Student: What surface does this nanobody cover on its target, an archaeal flagellin N-methylase?

The target sequence is: MRRKDSTEVLLAKLRDDLRAARGLSTERLAAQIQEIGFQCLRCGDCCTGEDNSVVVFPFEIRRILGATAMDWSDVVEPPQEGEWDSEGIFHTLEWRLKREDGSCKFYAKCNCKIYGSRPLLCSTYPFYLDSGALRCSECRGLGRKIRPGEAWKIAALLKRRCIIEIREAIALLERYEDFERGRPGKRGLCVVHDSEGEHRVITELHS

The starting binder is: EVQLVESGGGVVQPGGSLRLSCVASRITVRDNAMAWYRQTPGNQRDWLATIFRSGSTDYADSVKGRFTVSRDNAKNTVYLQMNSLRPEDTALYYCRDLLEFYWGQGTLVTVSS

Predicted starting complex, target first:
Amino acid sequence: MRRKDSTEVLLAKLRDDLRAARGLSTERLAAQIQEIGFQCLRCGDCCTGEDNSVVVFPFEIRRILGATAMDWSDVVEPPQEGEWDSEGIFHTLEWRLKREDGSCKFYAKCNCKIYGSRPLLCSTYPFYLDSGALRCSECRGLGRKIRPGEAWKIAALLKRRCIIEIREAIALLERYEDFERGRPGKRGLCVVHDSEGEHRVITELHS
Amino acid sequence: EVQLVESGGGVVQPGGSLRLSCVASRITVRDNAMAWYRQTPGNQRDWLATIFRSGSTDYADSVKGRFTVSRDNAKNTVYLQMNSLRPEDTALYYCRDLLEFYWGQGTLVTVSS
């Protein structure tokens, strides 16, 4: 099947972004993180906000499965965003870390139950990269002194996260097969597209 | 370009008070987390206080109870009220947008008898 011209343009951009990400200076990022300062206070603000949905890649899901003895459906869920196909099936992109009652399933009593096995997004919070530039989300831990070694670890994780996010997007798009759009269905069948293919699940989020 | 101009520094005796001001341009202090840092010669800047977009505040242990951060959104200005000043508070004081990576020139506070 031949991919659309718009998909090929996006893939070309992602491949350029990947080359740029591999060239990021961990030393420069670490210096910036050390200048700002950061310590996680384990306050849970990033885990309990309604807009704090976390994309999780298949390899990260498997790491959590191994650390917790849970199964796939206990760890992740489809996102709420997506499109309906002509058969009334809801199509979504990538998995989200499961949430219950407006909070991350793994956060309880001021503690993350998977702290040592957190997704890369959670492990690098509040930091992110925007076109190679270091940015921060609002976080109560910002400003607190950080050791140079810890700043380096965050910077290295952030560069690795950036590279992995781009590689996962490329793999997803290379496997993605488009579909004919249609009206909402009533059965709650959902397809999740990730870097490893299509996954059919039943959910009540879209019925 | 974003500019942050600190002012209000000066010489004060121990136990005295000062209020520092930070006037922002090209960003809105209401919509950004704003923070105060200070620096002594030969050292990196130390974080002191943050006022978040919500208006909530947080402080370093060394200044908690003595320093108060606030803002006046109409004047696009952030303040640091410093009370019970000690000689070890002598430093160059900076404000910044906590979520971005730029600094002003700072304002000098000297606490000496």
């Amino acid at each position: 099947m031949r991919r659309k011209d718009s998909t090929e343009v996006l893939l070309a951009k992602l491949r350029d972004d990947l080359r740029a990400a591999r060239g990021l200076s961990t030393e420069r990022l670490a210096a910036q993180i050390q200048e700002i300062g950061f310590q996680c206070l384990r306050c849970g603000d990033c885990c309990t906000g309604e807009d704090n949905s976390v994309v999780v890649f298949p390899f990260e899901i498997r790491r959590i499965l191994g650390a917790t003895a849970m199964d796939w459906s206990d760890v992740v869920e489809p996102p709420q965003e997506g499109e309906w196909d002509s058969e009334g099936i809801f199509h979504t992109l990538e998995w989200r870390l499961k949430r219950e009652d407006g909070s991350c399933k793994f956060y309880a009593k001021c503690n993350c139950k998977i702290y040592g096995s957190r997704p890369l997004l959670c492990s690098t919070y509040p930091f992110y990269l925007d076109s190679g530039a270091l940015r921060c989300s609002e976080c109560r831990g910002l400003g607190r002194k950080i050791r140079p070694g810890e700043a380096w670890k965050i910077a290295a994780l952030l560069k690795r996260r950036c590279i992995i996010e781009i590689r996962e997007a490329i793999a997803l798009l290379e496997r993605y097969e488009d579909f004919e759009r249609g009206r909402p269905g009533k059965r709650g069948l959902c397809v999740v597209h990730d870097s490893e293919g299509e996954h059919r699940v039943i959910t009540e989020l879209h019925s | 370009e974003v500019q942050l101009v600190e002012s209000g520094g000066g010489v004060v005796q121990p136990g005295g008070s000062l209020r520092l001001s930070c006037v922002a341009s090209r960003i809105t202090v209401r919509d950004n987390a704003m923070a105060w840092y200070r620096q002594t010669p030969g050292n990196q800047r130390d974080w002191l206080a943050t006022i978040f977009r919500s208006g909530s505040t947080d402080y370093a242990d060394s200044v908690k109870g003595r320093f108060t951060v606030s803002r006046d959104n109409a004047k696009n200005t952030v303040y640091l009220q410093m009370n019970s000043l000690r000689p070890e508070d002598t430093a160059l004081y900076y404000c910044r947008d906590l979520l971005e990576f730029y600094w002003g020139q700072g304002t000098l506070v000297t606490v000496s008898s």

Tutor: It covers a helical patch of the target around Q32 to I36, a short strand from L134 to C136, and the following loop out to K145. The binder's CDR3 lies along the strand, CDR1 and CDR2 meet the loop around E138, and framework residues reach both the helix and the loop's far end. All structures and changes in binding here are computed predictions, not measurements.

Student: Taking the best design so far as the parent each time, would L99Y count as an affinity-maturing substitution?

Tutor: No, it is predicted to erode affinity. L99 in CDR3 rests against the target's C136 and S137. The tyrosine variant cannot be placed reliably, so the contacts offer no explanation.

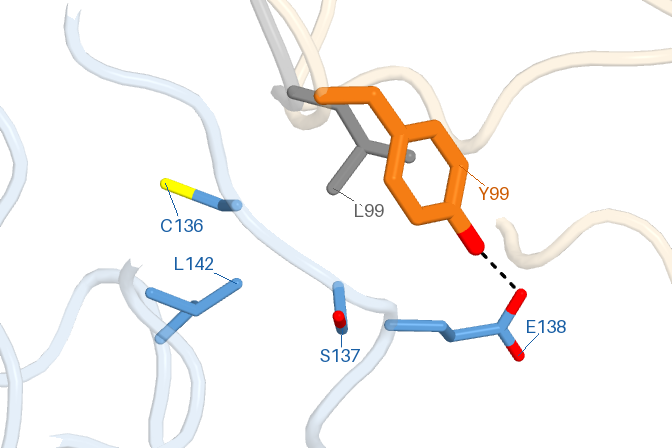
L99Y near the target's C136, S137, E138 and L142, with the old side chain gray, the new one orange and target residues blue. Dashes in these pictures mark polar contacts in a single prediction; the discussion ignores those that don't recur across predictions.

Student: Does L98M make the binder less effective?

Tutor: No, it is modelled as more effective and becomes the parent. Both side chains at this CDR3 position meet the target's L142, but the neighboring binder residues L99 and E100 gain packing against the target's E138 and R135, respectively. Flexible, unbranched methionine may let the loop settle closer.

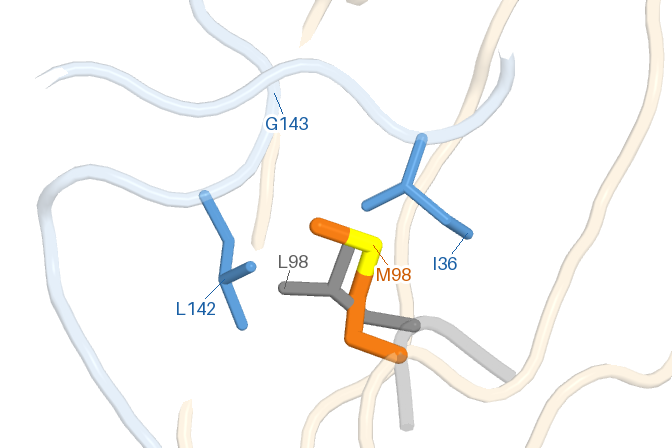
L98M beside the target's I36, L142 and G143.

Student: Relative to that parent, is the F52M variant tighter or looser?

Tutor: Looser, by prediction, so F52 stays. In CDR2, either residue lies against the target's E138 and R140. With the partners unchanged, a plausible reason is that a flat, rigid ring supports those long side chains better than methionine does.

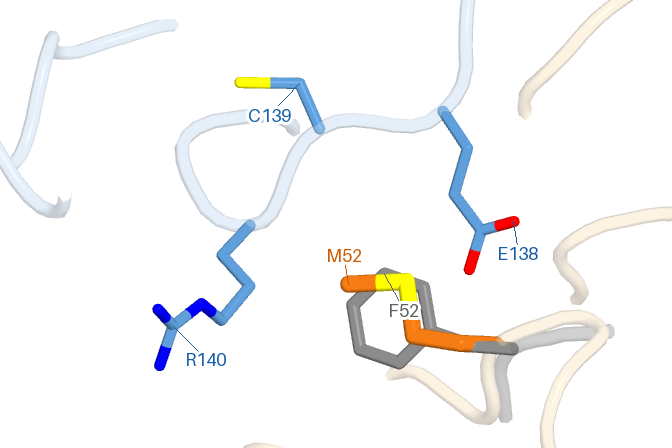
F52M with the target's E138, C139 and R140.

Student: What does F101N do to affinity?

Tutor: It raises predicted affinity and is carried forward. F101 in CDR3 contacts the target's Q32, I36 and L134 through C136, whereas asparagine only grazes Q32, I36 and L134. The binder's L99 also loses its contact with the target's S137. These losses do not explain the gain.

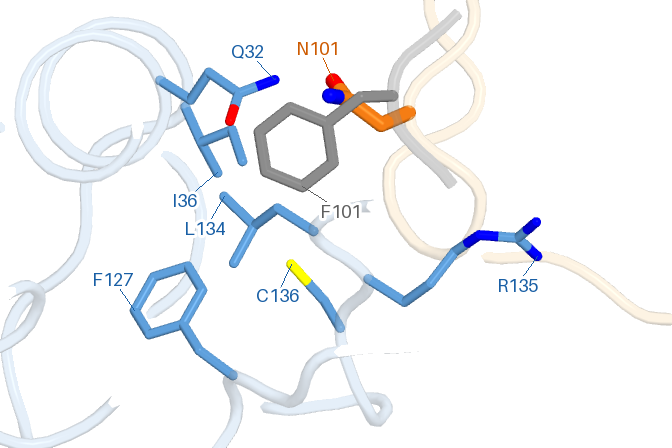
F101N among the target's Q32, I36, L134, R135 and C136.

Student: How would binding shift with A33H?

Tutor: It is expected to weaken, so the parent stands. A33 in CDR1 scarcely reaches the target's E138. Histidine makes fuller contact, but the binder's S56 loses a hydrogen bond to the target's R140. Fitting the ring in may disturb nearby CDR2.

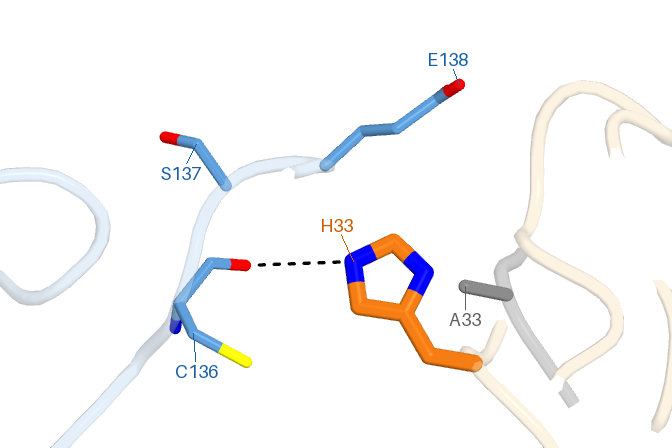
A33H near the target's C136, S137 and E138.

Student: Would R53D mature affinity?

Tutor: No, computed affinity falls. R53 in CDR2 engages the target's E138 through packing, a salt bridge and a hydrogen bond from its own backbone. With aspartate, the binder sits differently, and D53 touches and hydrogen-bonds to the target's W152 instead. Repulsion between the two acids may disfavor the original arrangement.

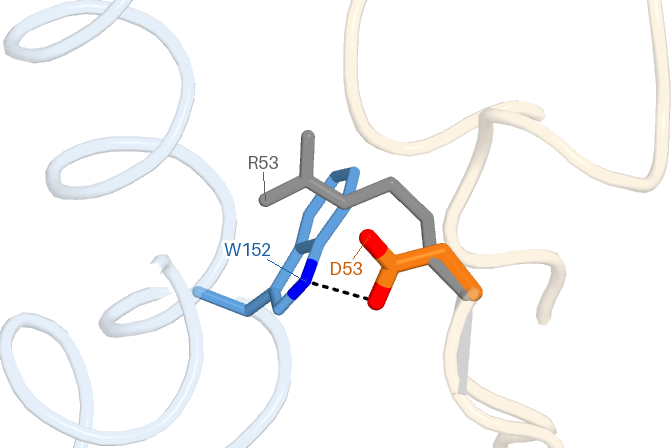
R53D and the target's W152, with the old binder laid onto the new pose.

Student: Does A33Q render the binder less effective?

Tutor: No, more effective in the prediction, and it joins the parent. Where alanine only brushes the target's E138, glutamine lies against it and hydrogen-bonds to the backbone of the target's C139. Histidine also reaches E138, so the benefit probably comes from a flexible amide finding that backbone partner, beyond simply filling space.

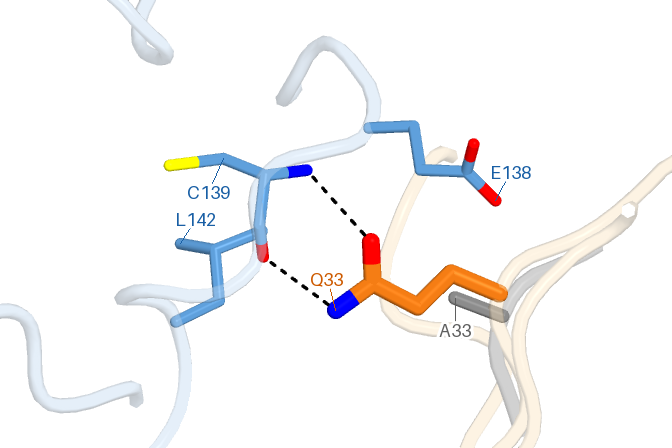
A33Q with the target's E138, C139 and L142.

Student: Is the D58W variant tighter or looser than its parent?

Tutor: It is predicted to be far looser. The framework residue D58 forms a salt bridge with the target's R144, while tryptophan contacts the target's L41 instead. A bulky hydrophobic contact seems a poor replacement for that charge pair.

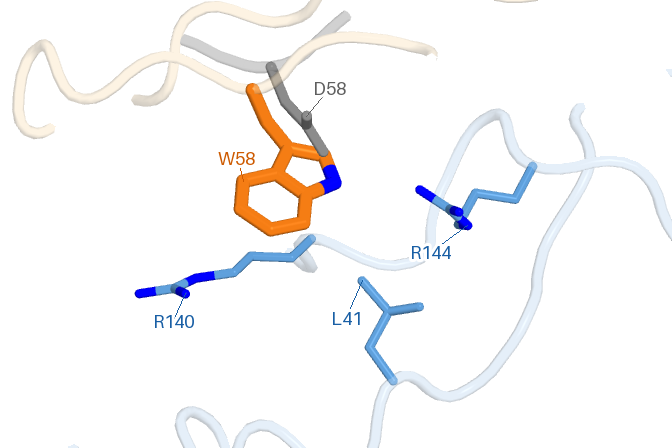
D58W with the target's L41, R140 and R144.

Student: What does L99I do to affinity?

Tutor: It reduces modelled affinity, so leucine stays. Both residues touch the target's C136, S137 and E138 and make a backbone-to-backbone hydrogen bond with C136. Isoleucine branches closer to the main chain, but the contacts themselves reveal no cause.

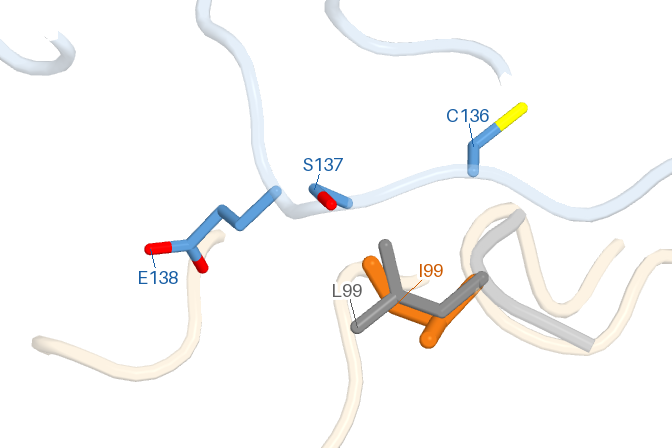
L99I alongside the target's C136, S137 and E138.

Student: How would binding shift if the binder took on R53Q?

Tutor: It is expected to stay about the same, and the parent keeps arginine. Glutamine gives up the salt bridge to the target's E138 but preserves the packing and the backbone hydrogen bond. That suggests the positive charge is dispensable here.

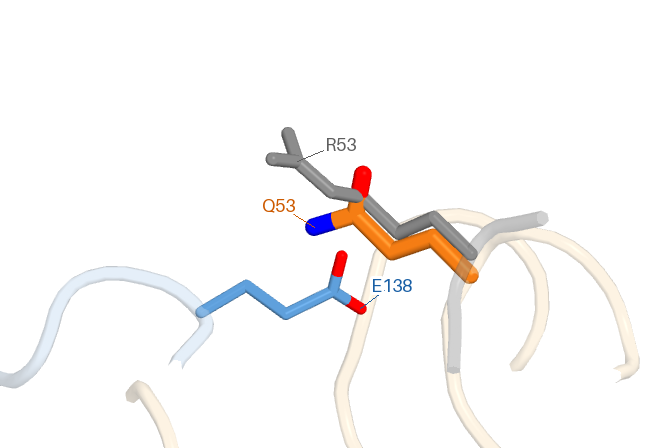
R53Q beside the target's E138.

Student: Would E100Q be an affinity-maturing change?

Tutor: No, predicted affinity stays essentially flat, and E100 remains. In this parent, that CDR3 residue hydrogen-bonds to the target's R135 through its own backbone, which glutamine does equally well.

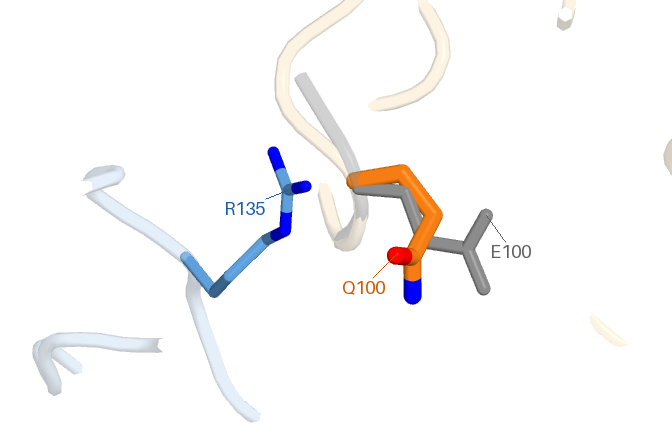
E100Q beside the target's R135.

Student: Does R53Y make the binder less effective?

Tutor: Yes, far less effective, as modelled. Tyrosine keeps the backbone hydrogen bond to the target's E138 but loses both the salt bridge and the packing. Since glutamine manages without the charge, the lost packing or the ring's awkward bulk is the likelier cause.

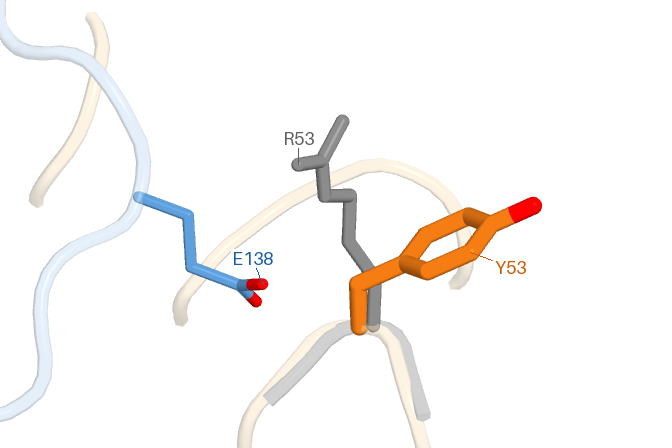
R53Y near the target's E138.

Student: Is the F52W variant a tighter or a looser binder?

Tutor: Much looser, by prediction. Tryptophan still meets the target's E138 and R140, so the contacts alone do not account for the drop. Taken with methionine's result, it suggests that this spot suits the particular size and shape of phenylalanine.

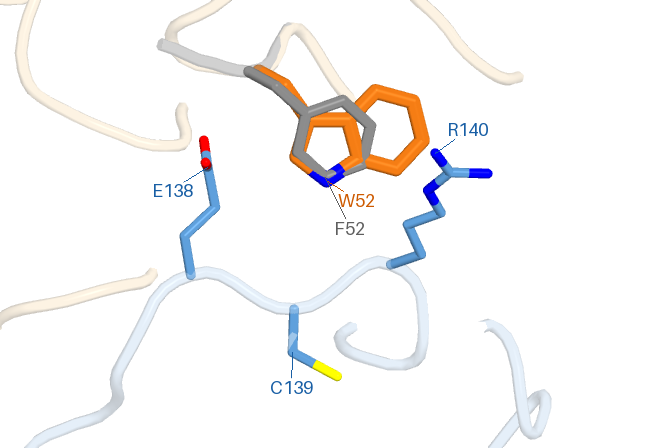
F52W with the target's E138, C139 and R140.

Student: What does L99G do to affinity?

Tutor: It leaves computed affinity about where it is, and the parent is unchanged. Glycine loses leucine's packing against the target's C136, S137 and E138 but keeps the backbone hydrogen bond with C136. Meanwhile, the binder's E100 gains a salt bridge to the target's R135, which may offset the loss.

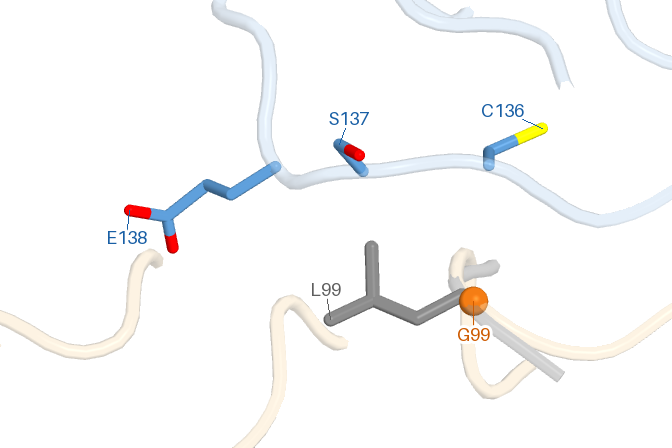
L99G alongside the target's C136, S137 and E138.

Student: How would binding shift with R96W?

Tutor: It is predicted to strengthen, and this variant becomes the parent. R96 in CDR3 contacts the target's I36, while tryptophan spans both I36 and C136. In the binder's framework, Y37 gains packing against that same I36, and R45 gains packing and a salt bridge with the target's E35.

There are costs: the binder's M98 leaves the target's L142, and L99 loses its packing and backbone hydrogen bond with the target's C136. A broad ring on a hydrophobic patch, together with closer seating on the helix, apparently outweighs them.

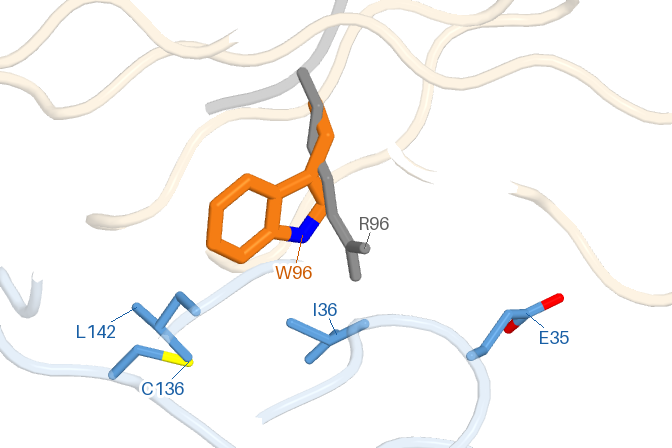
R96W among the target's E35, I36, C136 and L142.

Student: Would E100G mature affinity?

Tutor: No, it erodes predicted affinity. In the current parent, E100 forms a salt bridge with the target's R135. Glycine hardly contacts that arginine, so the missing side-chain interaction is the probable cost.

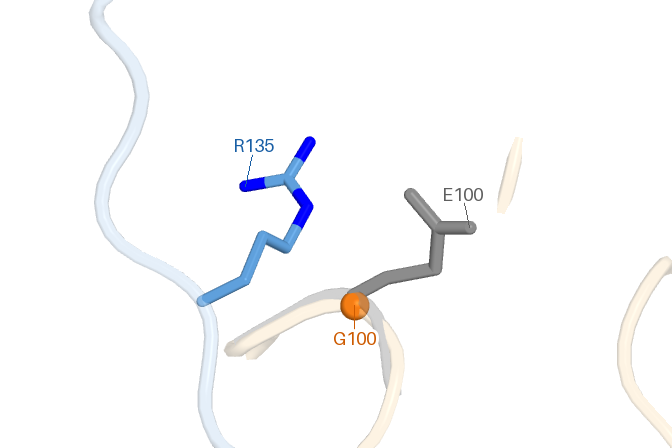
E100G near the target's R135.

Student: Does M98K render the binder less effective?

Tutor: Yes, it is modelled as far less effective. M98 now lies along the target's C136, S137 and E138. Placing a charge where a nonpolar side chain nestles could be costly, but the lysine variant has no dependable pose, so that is conjecture.

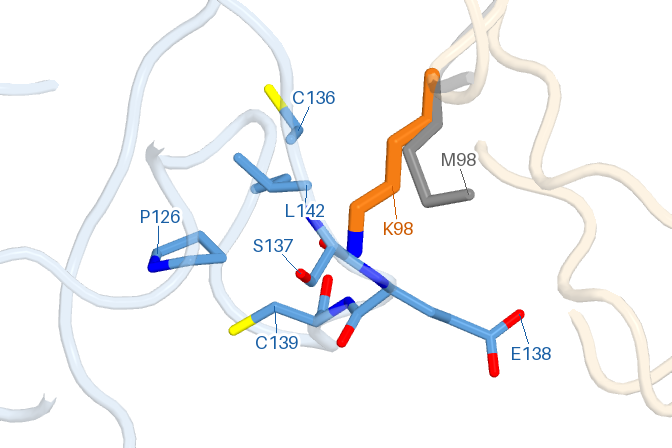
M98K laid onto the earlier design's pose, near the target's C136, S137, E138 and L142.

Student: Relative to the parent, is E100A tighter or looser?

Tutor: Far looser in the prediction, so E100 stays. Like glycine, alanine loses the salt bridge and only skims the target's R135. The contacts do not show why its penalty is larger. Glutamine's tolerance belongs to an earlier parent that lacks this bridge, so it may not carry over.

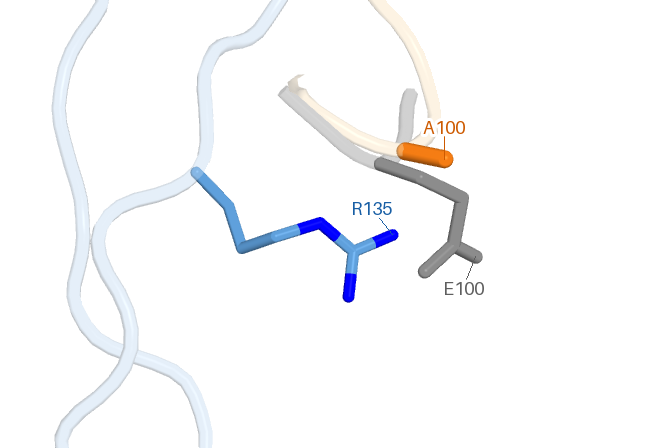
E100A beside the target's R135.

Student: Which design comes out best overall?

Tutor: The one carrying A33Q/R96W/L98M/F101N. It is predicted to bind far better than the start, and its interface is modelled with confidence.

Its sequence is: EVQLVESGGGVVQPGGSLRLSCVASRITVRDNQMAWYRQTPGNQRDWLATIFRSGSTDYADSVKGRFTVSRDNAKNTVYLQMNSLRPEDTALYYCWDMLENYWGQGTLVTVSS

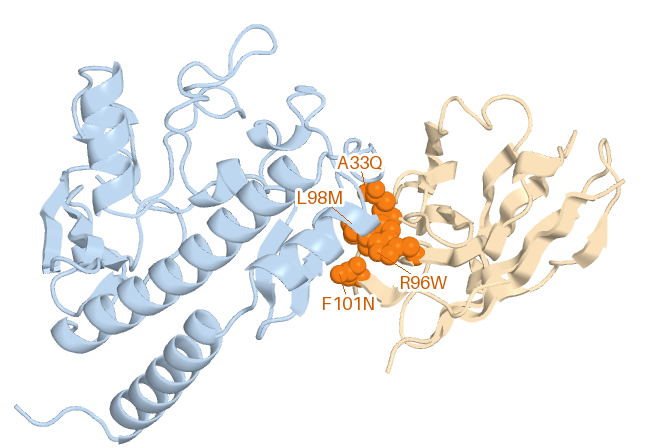
The whole final complex, with the target pale blue, the binder pale orange and side chains that differ from the start as orange spheres.

Student: What does this target want from a binder?

Tutor: In CDR3, the predictions favor tryptophan at 96 across the target's I36 and C136, flexible nonpolar methionine at 98, and glutamate at 100 facing the target's R135. At 101 they prefer asparagine to phenylalanine, and in the final complex it hydrogen-bonds to the backbone of the target's L134.

Around the target's E138, they favor glutamine at binder position 33, phenylalanine at 52, and a long, flexible polar residue at 53, either arginine or glutamine. The framework contributes too, with D58 pairing with the target's R144. The binder's Y37, Q44, R45 and W103 line the helix, and its D46 and W47 meet the loop, although no variant tests those positions.

The predictions argue against histidine at binder position 33, methionine or tryptophan at 52, aspartate or tyrosine at 53, and tryptophan at 58. In CDR3, they disfavor lysine at 98, tyrosine or isoleucine at 99, and residues at 100 too short to pair with the target's R135.